Target, the HTH domain-containing protein of Halococcus thailandensis (possibly one domain of it): MIPVTEERDDEGQYSSSWSEADFLEALREFDGVAGTRDVAERVGCSRKTAYRWLTDLAEKNEIDQRTAGRELIWLLAEDG

Starting binder, a 112-residue nanobody: EVQLVESGGGLVQAGGSLRLSCVASGITLDKNMLAWYRQPPGNERDWVATILNEETDYADSVKGRFTVSRDNAKNTLYLQMNSLEPEDTATYYCWDDLNEIWGQGTLVTVSS

Predicted complex (target, then binder):
């Protein structure tokens, strides 16, 4: 288990040692489908930090973002 | 701080249309999942519509009649409501999922 950064996440304003790999690995641990809060808890960052990292990954087409009614979910992209 | 302000509510006859606006200040709405909810008199707040980038979703009761959209340049979320029915009478609220905040609401009354 890799410890969370020494900085506690508040609104994602901290310089972090997190990487894209941390968020991708969190998604893999949820079998490729997770909500923002679950990812944040697994990575050890705030929900806002996870939201921003996951959004950036989705913009790069490395993951997908979807709405399911009122819920925001993140999915590992499937290579086709 | 961060604030959402709804407007555009009012009294309208059944079959009519209204467009609601929700203007954000203190943040940009650009990448946030945003939603509209409504609270009919004496009832709980119900989900109406969600928008995330170009993806939208709607409650069954409003599909085909309501359209959610946004204008990032104006930092504004919209709800176009067509073919209004008396059952649409409610206070309408916008929601910003990232910041977990509500607006104060705007009342829509649909008369027969």
């Amino acid at each position: 288990m890799i410890p969370v950064t020494e900085e506690r996440d508040d609104e994602g304003q901290y310089s972090s040692s997190w990487s894209e790999a941390d968020f991708l690995e969190a998604l893999r641990e949820f079998d490729g489908v997770a909500g923002t809060r679950d990812v944040a808890e697994r990575v050890g960052c705030s929900r806002k930090t996870a939201y921003r990292w996951l959004t950036d990954l989705a913009e790069k087409n490395e993951i997908d973002q979807r709405t399911a009614g009122r819920e925001l979910i993140w999915l590992l992209a499937e290579d086709g | 701080e961060v604030q959402l302000v709804e407007s555009g509510g009012g009294l309208v006859q059944a079959g009519g249309s209204l467009r609601l606006s929700c203007v954000a200040s203190g943040i940009t709405l650009d990448k946030n999942m945003l939603a509209w909810y409504r609270q009919p008199p004496g009832n709980e707040r119900d989900w109406v519509a969600t928008i995330l980038n170009e993806e939208t979703d709607y409650a069954d009761s409003v599909k085909g009649r309501f359209t959610v959209s946004r204008d990032n340049a104006k930092n504004t979320l919209y709800l176009q409501m067509n073919s209004l029915e008396p059952e649409d009478t409610a206070t309408y609220y916008c929601w910003d999922d990232l910041n977990e905040i509500w607006g104060q609401g705007t009342l829509v009354t649909v008369s027969s």

The site has two parts. A helical face of the target presents basic Arg37, Arg47 and Lys48, aromatic Tyr51 and acidic Glu59. Beside it, target residues Gln65 to Leu72 form two strands joined by a loop at Gly69 and Arg70. The binder's CDR3 meets the helical face, CDR2 follows the first strand into the loop, CDR1 spans both parts, and framework Trp47 rests against the loop. Numbering is sequential along each chain and follows no antibody scheme.

Every structure and effect on binding here is a computed estimate, plausible but never measured. Each variant is built on the parent, meaning the best design so far, and compared with it.

## Variant 1: p.Asn53Arg

Binder Asn53, in CDR2, hydrogen-bonds to target Gln65. With p.Asn53Arg, the binder is predicted to hold the target more firmly. Arginine keeps the bond and also lies against Gln65, although binder Met33 loses touch with target Thr67. The longer side chain probably helps by covering more of the strand. This variant becomes the parent.

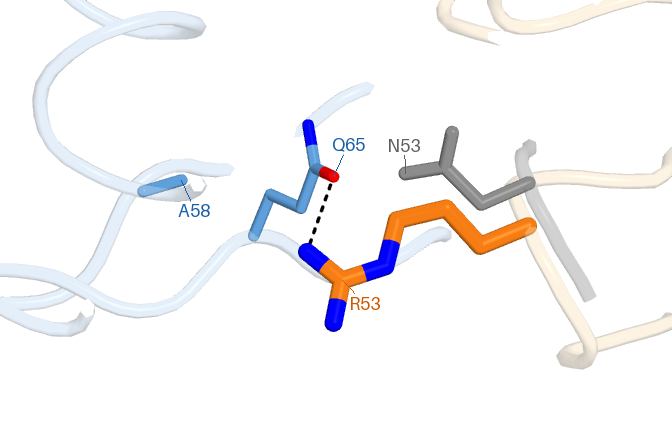
The p.Asn53Arg change near target Ala58 and Gln65, with the old side chain gray, the new one orange and target residues blue. Each close-up shows one of several predicted models, with close polar atoms joined by dashes; the text goes by what most predictions agree on, which may be fewer bonds.

## Variant 2: p.Lys31Asn

In CDR1, binder Lys31 touches target Thr55 and forms a salt bridge with Glu59. The p.Lys31Asn mutant is expected to bind less avidly than the parent. Asparagine still touches Thr55 but offers Glu59 only a hydrogen bond. Binder Arg53 picks up a salt bridge to that glutamate, apparently without making up for the charge lost at position 31.

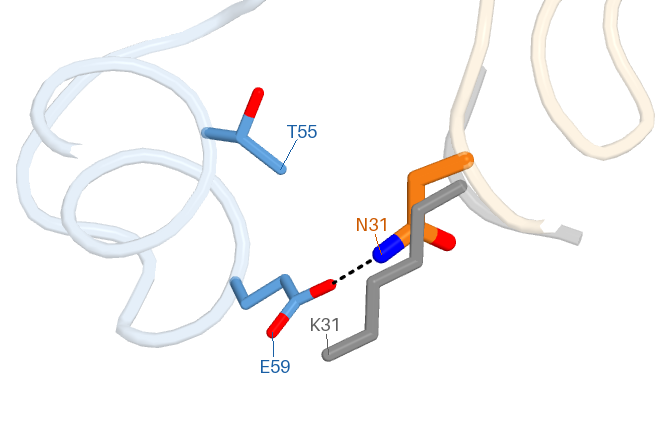
The p.Lys31Asn change beside target Thr55 and Glu59.

## Variant 3: p.Arg53Lys + p.Glu55Asp

Binder Arg53 contacts target Gln65, while its CDR2 neighbor Glu55 lies along target Arg66 and Thr67, hydrogen-bonding to the latter's backbone. Introducing p.Arg53Lys + p.Glu55Asp leaves predicted affinity about the same. Lysine keeps the Gln65 bond without the packing, and aspartate hardly reaches the strand. Binder Met33 regains target Thr67, while binder Leu52 loses target Leu72. Preserving both charges may cushion the losses, but the contacts do not explain the tie. The parent stays.

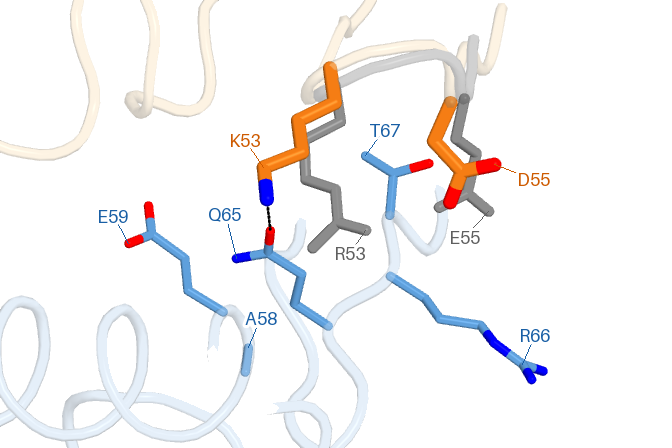
The p.Arg53Lys + p.Glu55Asp changes with target Ala58, Glu59, Gln65, Arg66 and Thr67.

## Variant 4: p.Leu98Phe

Binder Leu98, in CDR3, rests on target Tyr51 and makes a backbone hydrogen bond to Arg47. With p.Leu98Phe, the modelled hold on the target is firmer. Phenylalanine keeps both contacts and adds target Lys48 and Arg52, though binder Leu52 and Asp97 lose some packing. The broad ring likely suits a surface made of tyrosine and the hydrocarbon stems of basic side chains. The change is carried forward.

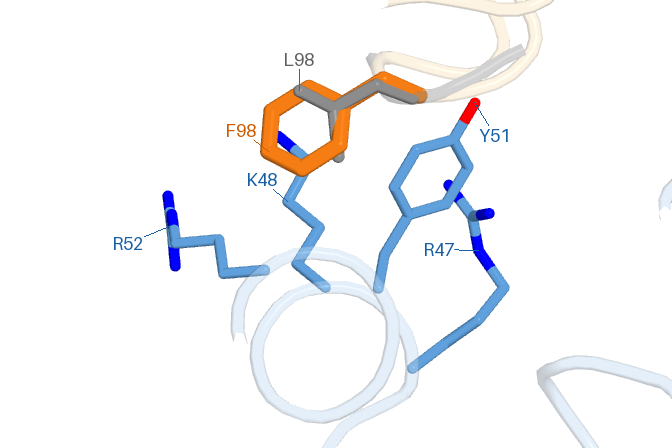
The p.Leu98Phe change among target Arg47, Lys48, Tyr51 and Arg52.

## Variant 5: p.Met33Trp

Binder Met33, in CDR1, sits against target Glu71 and Leu72, with a backbone hydrogen bond to Tyr51. The p.Met33Trp mutant is predicted to bind far less avidly than the parent. Tryptophan retains these contacts, reaches target Arg70 and Thr67, and hydrogen-bonds to the threonine. Contacts alone do not explain the loss; a rigid, bulky ring may fit poorly where flexible methionine adapts.

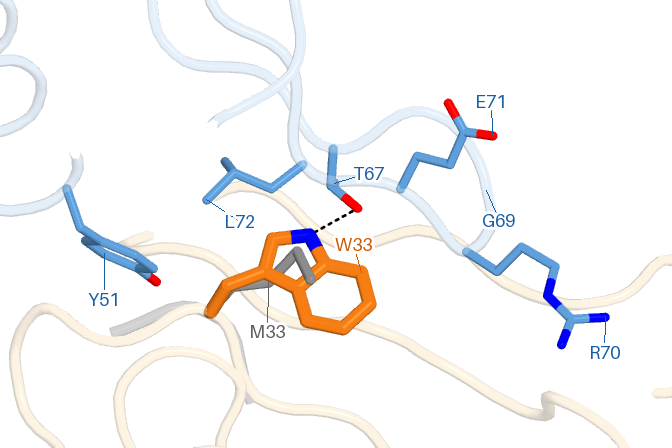
The p.Met33Trp change with target Tyr51, Thr67 and Gly69 through Leu72.

## Variant 6: p.Lys31Arg + p.Asn32Ser

In the binder's CDR1, Lys31 contacts target Thr55 and Glu59, while Asn32 only grazes target Tyr51. Introducing p.Lys31Arg + p.Asn32Ser raises computed affinity. Arginine stays on Thr55 and forms salt bridges with both Asp56 and Glu59 of the target. Serine remains peripheral, and binder Leu52 regains target Leu72. Arginine's wider charged group plausibly suits the acidic patch, but neither change is tested alone. Both enter the parent.

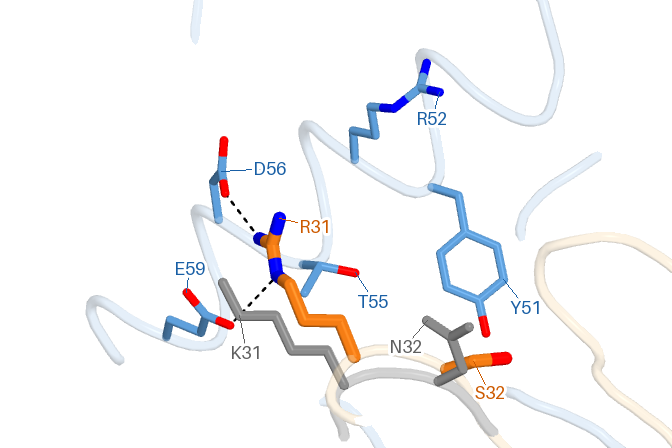
The p.Lys31Arg + p.Asn32Ser changes facing target Tyr51, Arg52, Thr55, Asp56 and Glu59.

## Variant 7: p.Leu52Ala

Binder Leu52, in CDR2, nestles against target Gln65, Arg66 and Leu72. With p.Leu52Ala, the binder is expected to hold the target less firmly. Alanine merely brushes target Gln65 and Thr67, probably leaving unfilled the space that leucine occupies across the strands.

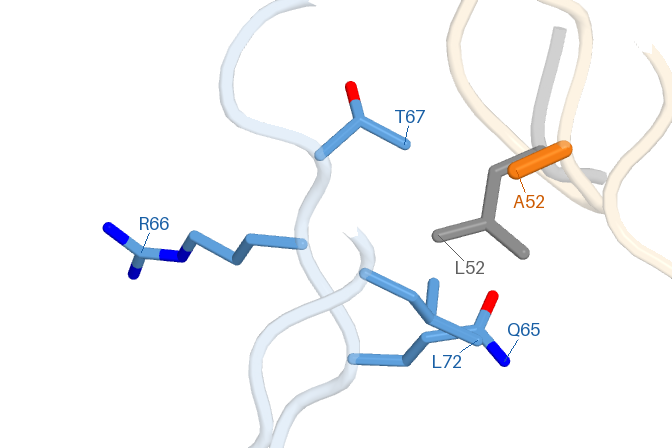
The p.Leu52Ala change opposite target Gln65, Arg66, Thr67 and Leu72.

## Variant 8: p.Leu52Phe

The same binder leucine, spanning target Gln65, Arg66 and Leu72, now becomes aromatic. The p.Leu52Phe mutant is modelled as binding less avidly than the parent. The ring trades Arg66 for target Trp74, while binder Met33 and Arg53 gain contact with target Thr67 and Ala58, respectively. These additions bring no net benefit, suggesting that shape matters more here than size.

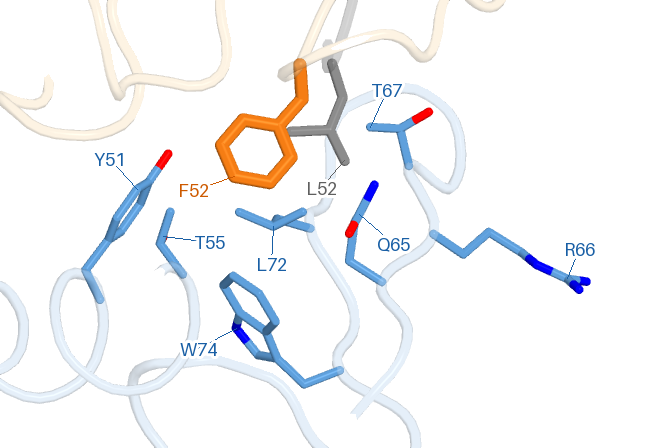
The p.Leu52Phe change amid target residues including Gln65, Arg66, Leu72 and Trp74.

## Variant 9: p.Asp57Leu

Binder Asp57, in CDR2, hydrogen-bonds to the backbone of target Gly69. Introducing p.Asp57Leu sharply lowers predicted affinity. The variant cannot be placed reliably on the target, so its contacts are unknown. Leucine's side chain cannot accept a hydrogen bond, which may cost the binder an anchor on the loop.

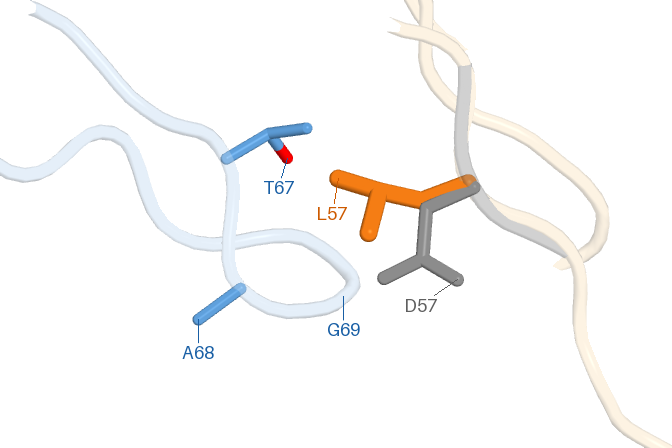
The p.Asp57Leu variant overlaid on the parent's pose, near target Thr67, Ala68 and Gly69.

## Variant 10: p.Glu100Pro

Binder Glu100, in CDR3, forms salt bridges with target Arg37 and Arg47 and leans on the latter. With p.Glu100Pro, the computed hold is far weaker. Proline makes no consistent contact with the target. Losing the negative charge is a likely cause, and proline may also distort the loop.

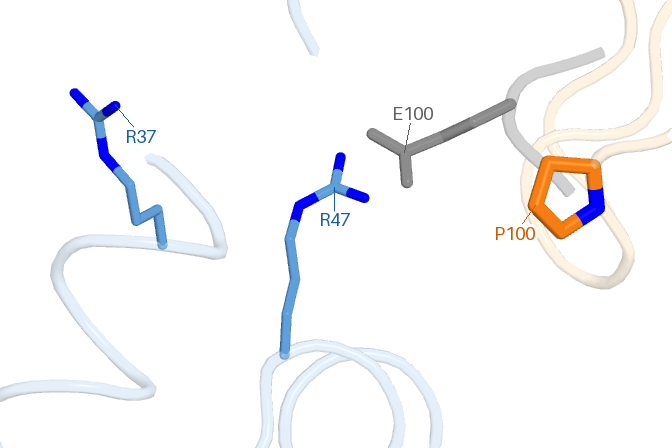
The p.Glu100Pro change near target Arg37 and Arg47.

## Variant 11: p.Glu100Asp

Here binder Glu100, the partner of target Arg37 and Arg47, is shortened by one carbon. The p.Glu100Asp mutant is expected to bind less avidly than the parent. Aspartate forms neither salt bridge and only skims Arg47. Charge alone seems insufficient without glutamate's reach.

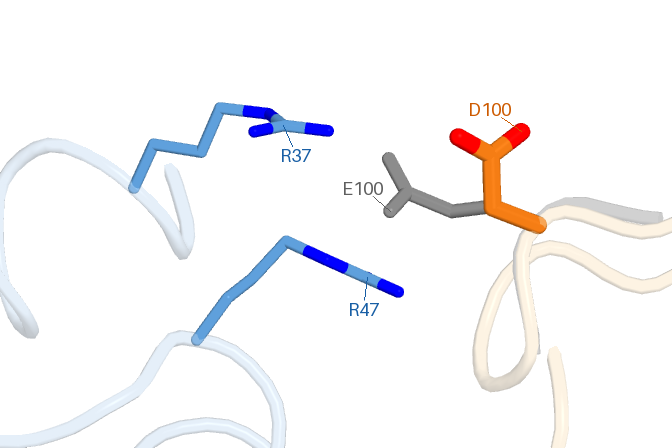
The p.Glu100Asp change beside target Arg37 and Arg47.

## Variant 12: p.Leu52Tyr

Binder Leu52 contacts target Gln65, Arg66 and Leu72 in the parent. Introducing p.Leu52Tyr greatly lowers modelled affinity. Like phenylalanine, tyrosine exchanges Arg66 for target Trp74. It also hydrogen-bonds to target Thr55, while binder Arg53 bonds to the backbone of target Ala58. The drop is not evident from these contacts, but accommodating a ring and burying its hydroxyl may cost more than the bonds return.

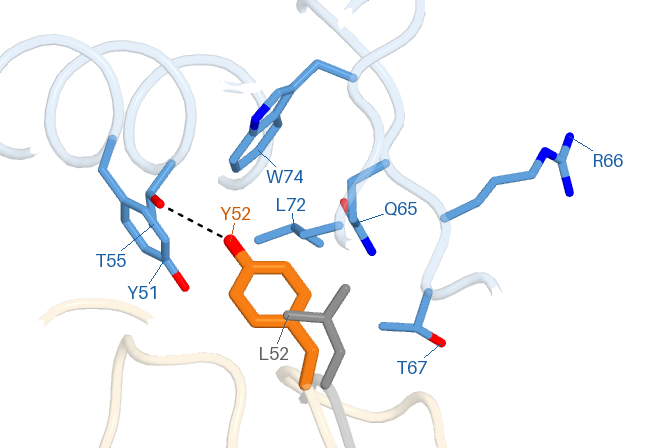
The p.Leu52Tyr change amid target residues including Thr55, Gln65, Leu72 and Trp74.

## Variant 13: p.Glu55Tyr

Binder Glu55 runs along target Arg66 and Thr67 and bonds to the threonine's backbone. With p.Glu55Tyr, the binder is predicted to hold the target far less firmly. No dependable bound arrangement emerges. Since aspartate is tolerated in variant 3 despite little contact, tyrosine's bulk or lack of charge is a likelier cause than the loss of that bond.

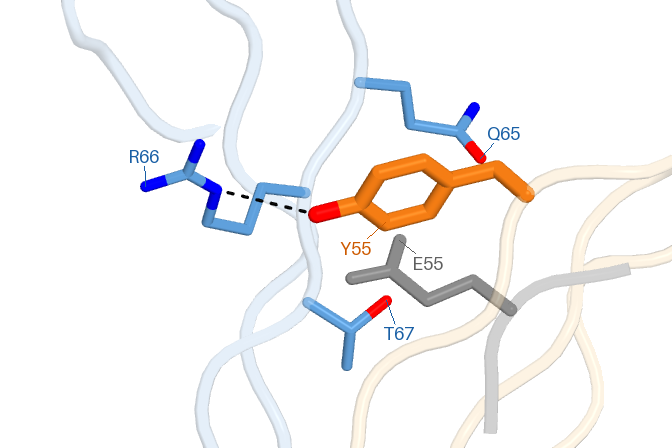
The p.Glu55Tyr change with target Gln65, Arg66 and Thr67.

## Variant 14: p.Arg31Tyr + p.Glu100Ile

Binder Arg31 pairs with target Asp56 and Glu59, and binder Glu100 with target Arg37 and Arg47. The p.Arg31Tyr + p.Glu100Ile mutant is expected to bind much less avidly than the parent. Tyrosine keeps only the contact with target Thr55, isoleucine scarcely meets Arg47, and binder Phe98 loses its backbone bond to that arginine. Removing salt bridges at both charged patches probably explains the decline, though each change's share is unknown.

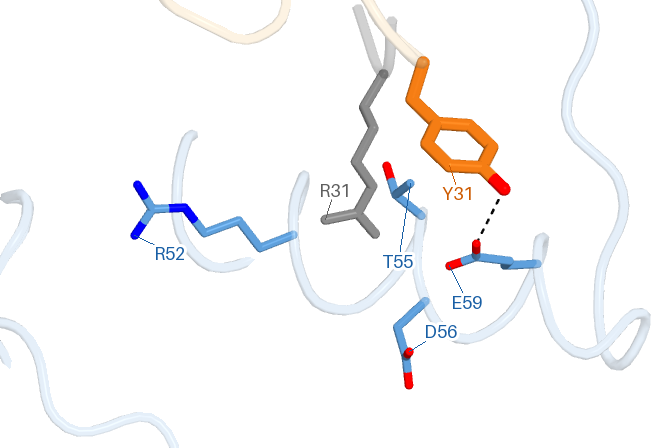
The p.Arg31Tyr change facing target Arg52, Thr55, Asp56 and Glu59.

## Variant 15: p.Asp97Ile

Binder Asp97, in CDR3, engages target Arg47 through a salt bridge and a backbone hydrogen bond, and also bonds to target Tyr51. Introducing p.Asp97Ile lowers computed affinity steeply. The binder's placement becomes too uncertain to read contacts from. A branched, nonpolar side chain presumably cannot sustain this polar network.

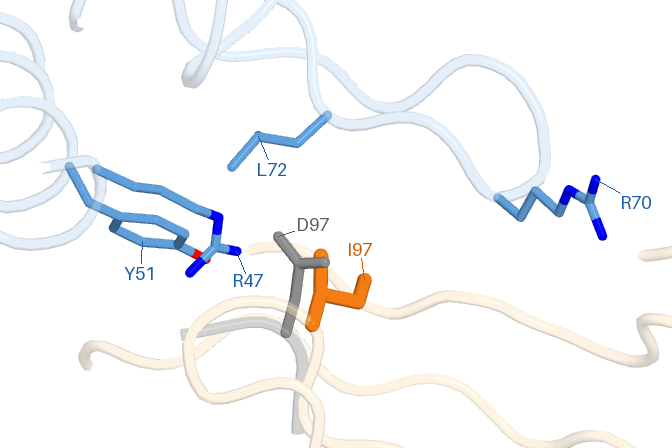
The p.Asp97Ile variant overlaid on the parent's pose, with target Arg47, Tyr51, Arg70 and Leu72.

## Variant 16: p.Ser32Phe

Binder Ser32 makes only glancing contact with target Tyr51. With p.Ser32Phe, the binder is predicted to hold the target about as firmly. The ring settles on target Tyr51 and Thr55, and binder Met33 and Asp97 gain packing, but binder Leu52 and Glu55 lose some against the strands. Gains and losses may cancel, and the parent keeps serine.

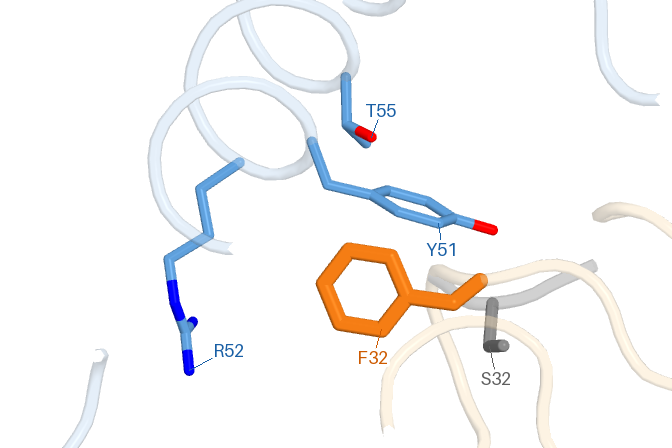
The p.Ser32Phe change beside target Tyr51, Arg52 and Thr55.

## Variant 17: p.Ser32Leu + p.Thr50Ser

Binder Ser32 grazes target Tyr51, while binder Thr50, in CDR2, touches target Thr67 and hydrogen-bonds to the Gly69 backbone. The p.Ser32Leu + p.Thr50Ser mutant is expected to bind less avidly than the parent. Contacts are essentially unchanged and offer no explanation. Threonine's methyl group may matter, but its loss cannot be separated from the effect of leucine.

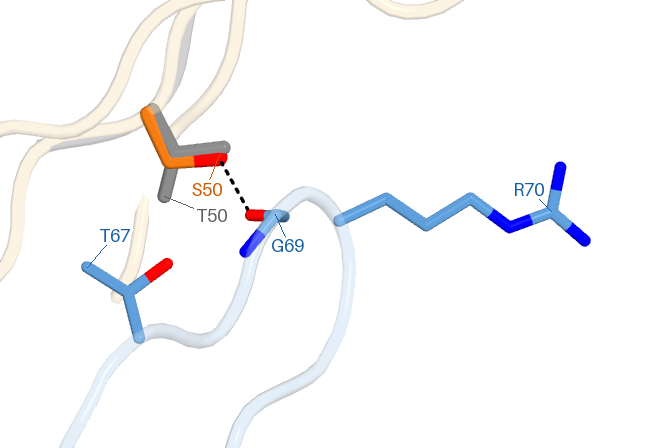
The p.Thr50Ser change near target Thr67, Gly69 and Arg70.

## The resulting design

The best design is variant 6, which carries p.Lys31Arg + p.Asn32Ser + p.Asn53Arg + p.Leu98Phe. It is predicted to bind far better than the starting nanobody, and its interface is modelled with confidence.

Final sequence: EVQLVESGGGLVQAGGSLRLSCVASGITLDRSMLAWYRQPPGNERDWVATILREETDYADSVKGRFTVSRDNAKNTLYLQMNSLEPEDTATYYCWDDFNEIWGQGTLVTVSS

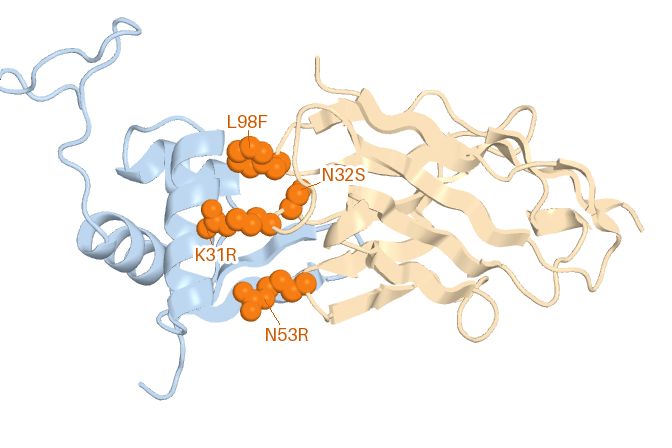
The whole final complex, with the target pale blue, the binder pale orange and side chains that differ from the start as orange spheres.

## What the target wants

On the helical face, the predictions favor complementary charges with enough reach: binder Arg31 toward target Asp56 and Glu59, binder Asp97 toward target Arg47, and a full-length glutamate at binder position 100 toward target Arg37 and Arg47. They also prefer phenylalanine to leucine at binder position 98, against target Lys48, Tyr51 and Arg52.

Along the strands and loop, they favor a binder with flexible methionine at 33, medium-sized aliphatic leucine at 52, a long basic residue at 53, an acid at 55 and aspartate at 57. Binder Thr50 is best retained, on less direct evidence, while position 32 accepts serine or phenylalanine. Binder Tyr37 and Trp47 on the target's loop, and binder Asn99 at target Lys48, also contribute contacts but remain untested.

The predictions argue against replacing the binder's interface acids with nonpolar or aromatic residues, removing the charge at 31, placing tryptophan at 33, and either shrinking Leu52 or making it aromatic. At 33 and 52, bulkier side chains touch more of the target yet lower predicted affinity, so added contacts alone are a poor reason to keep a change.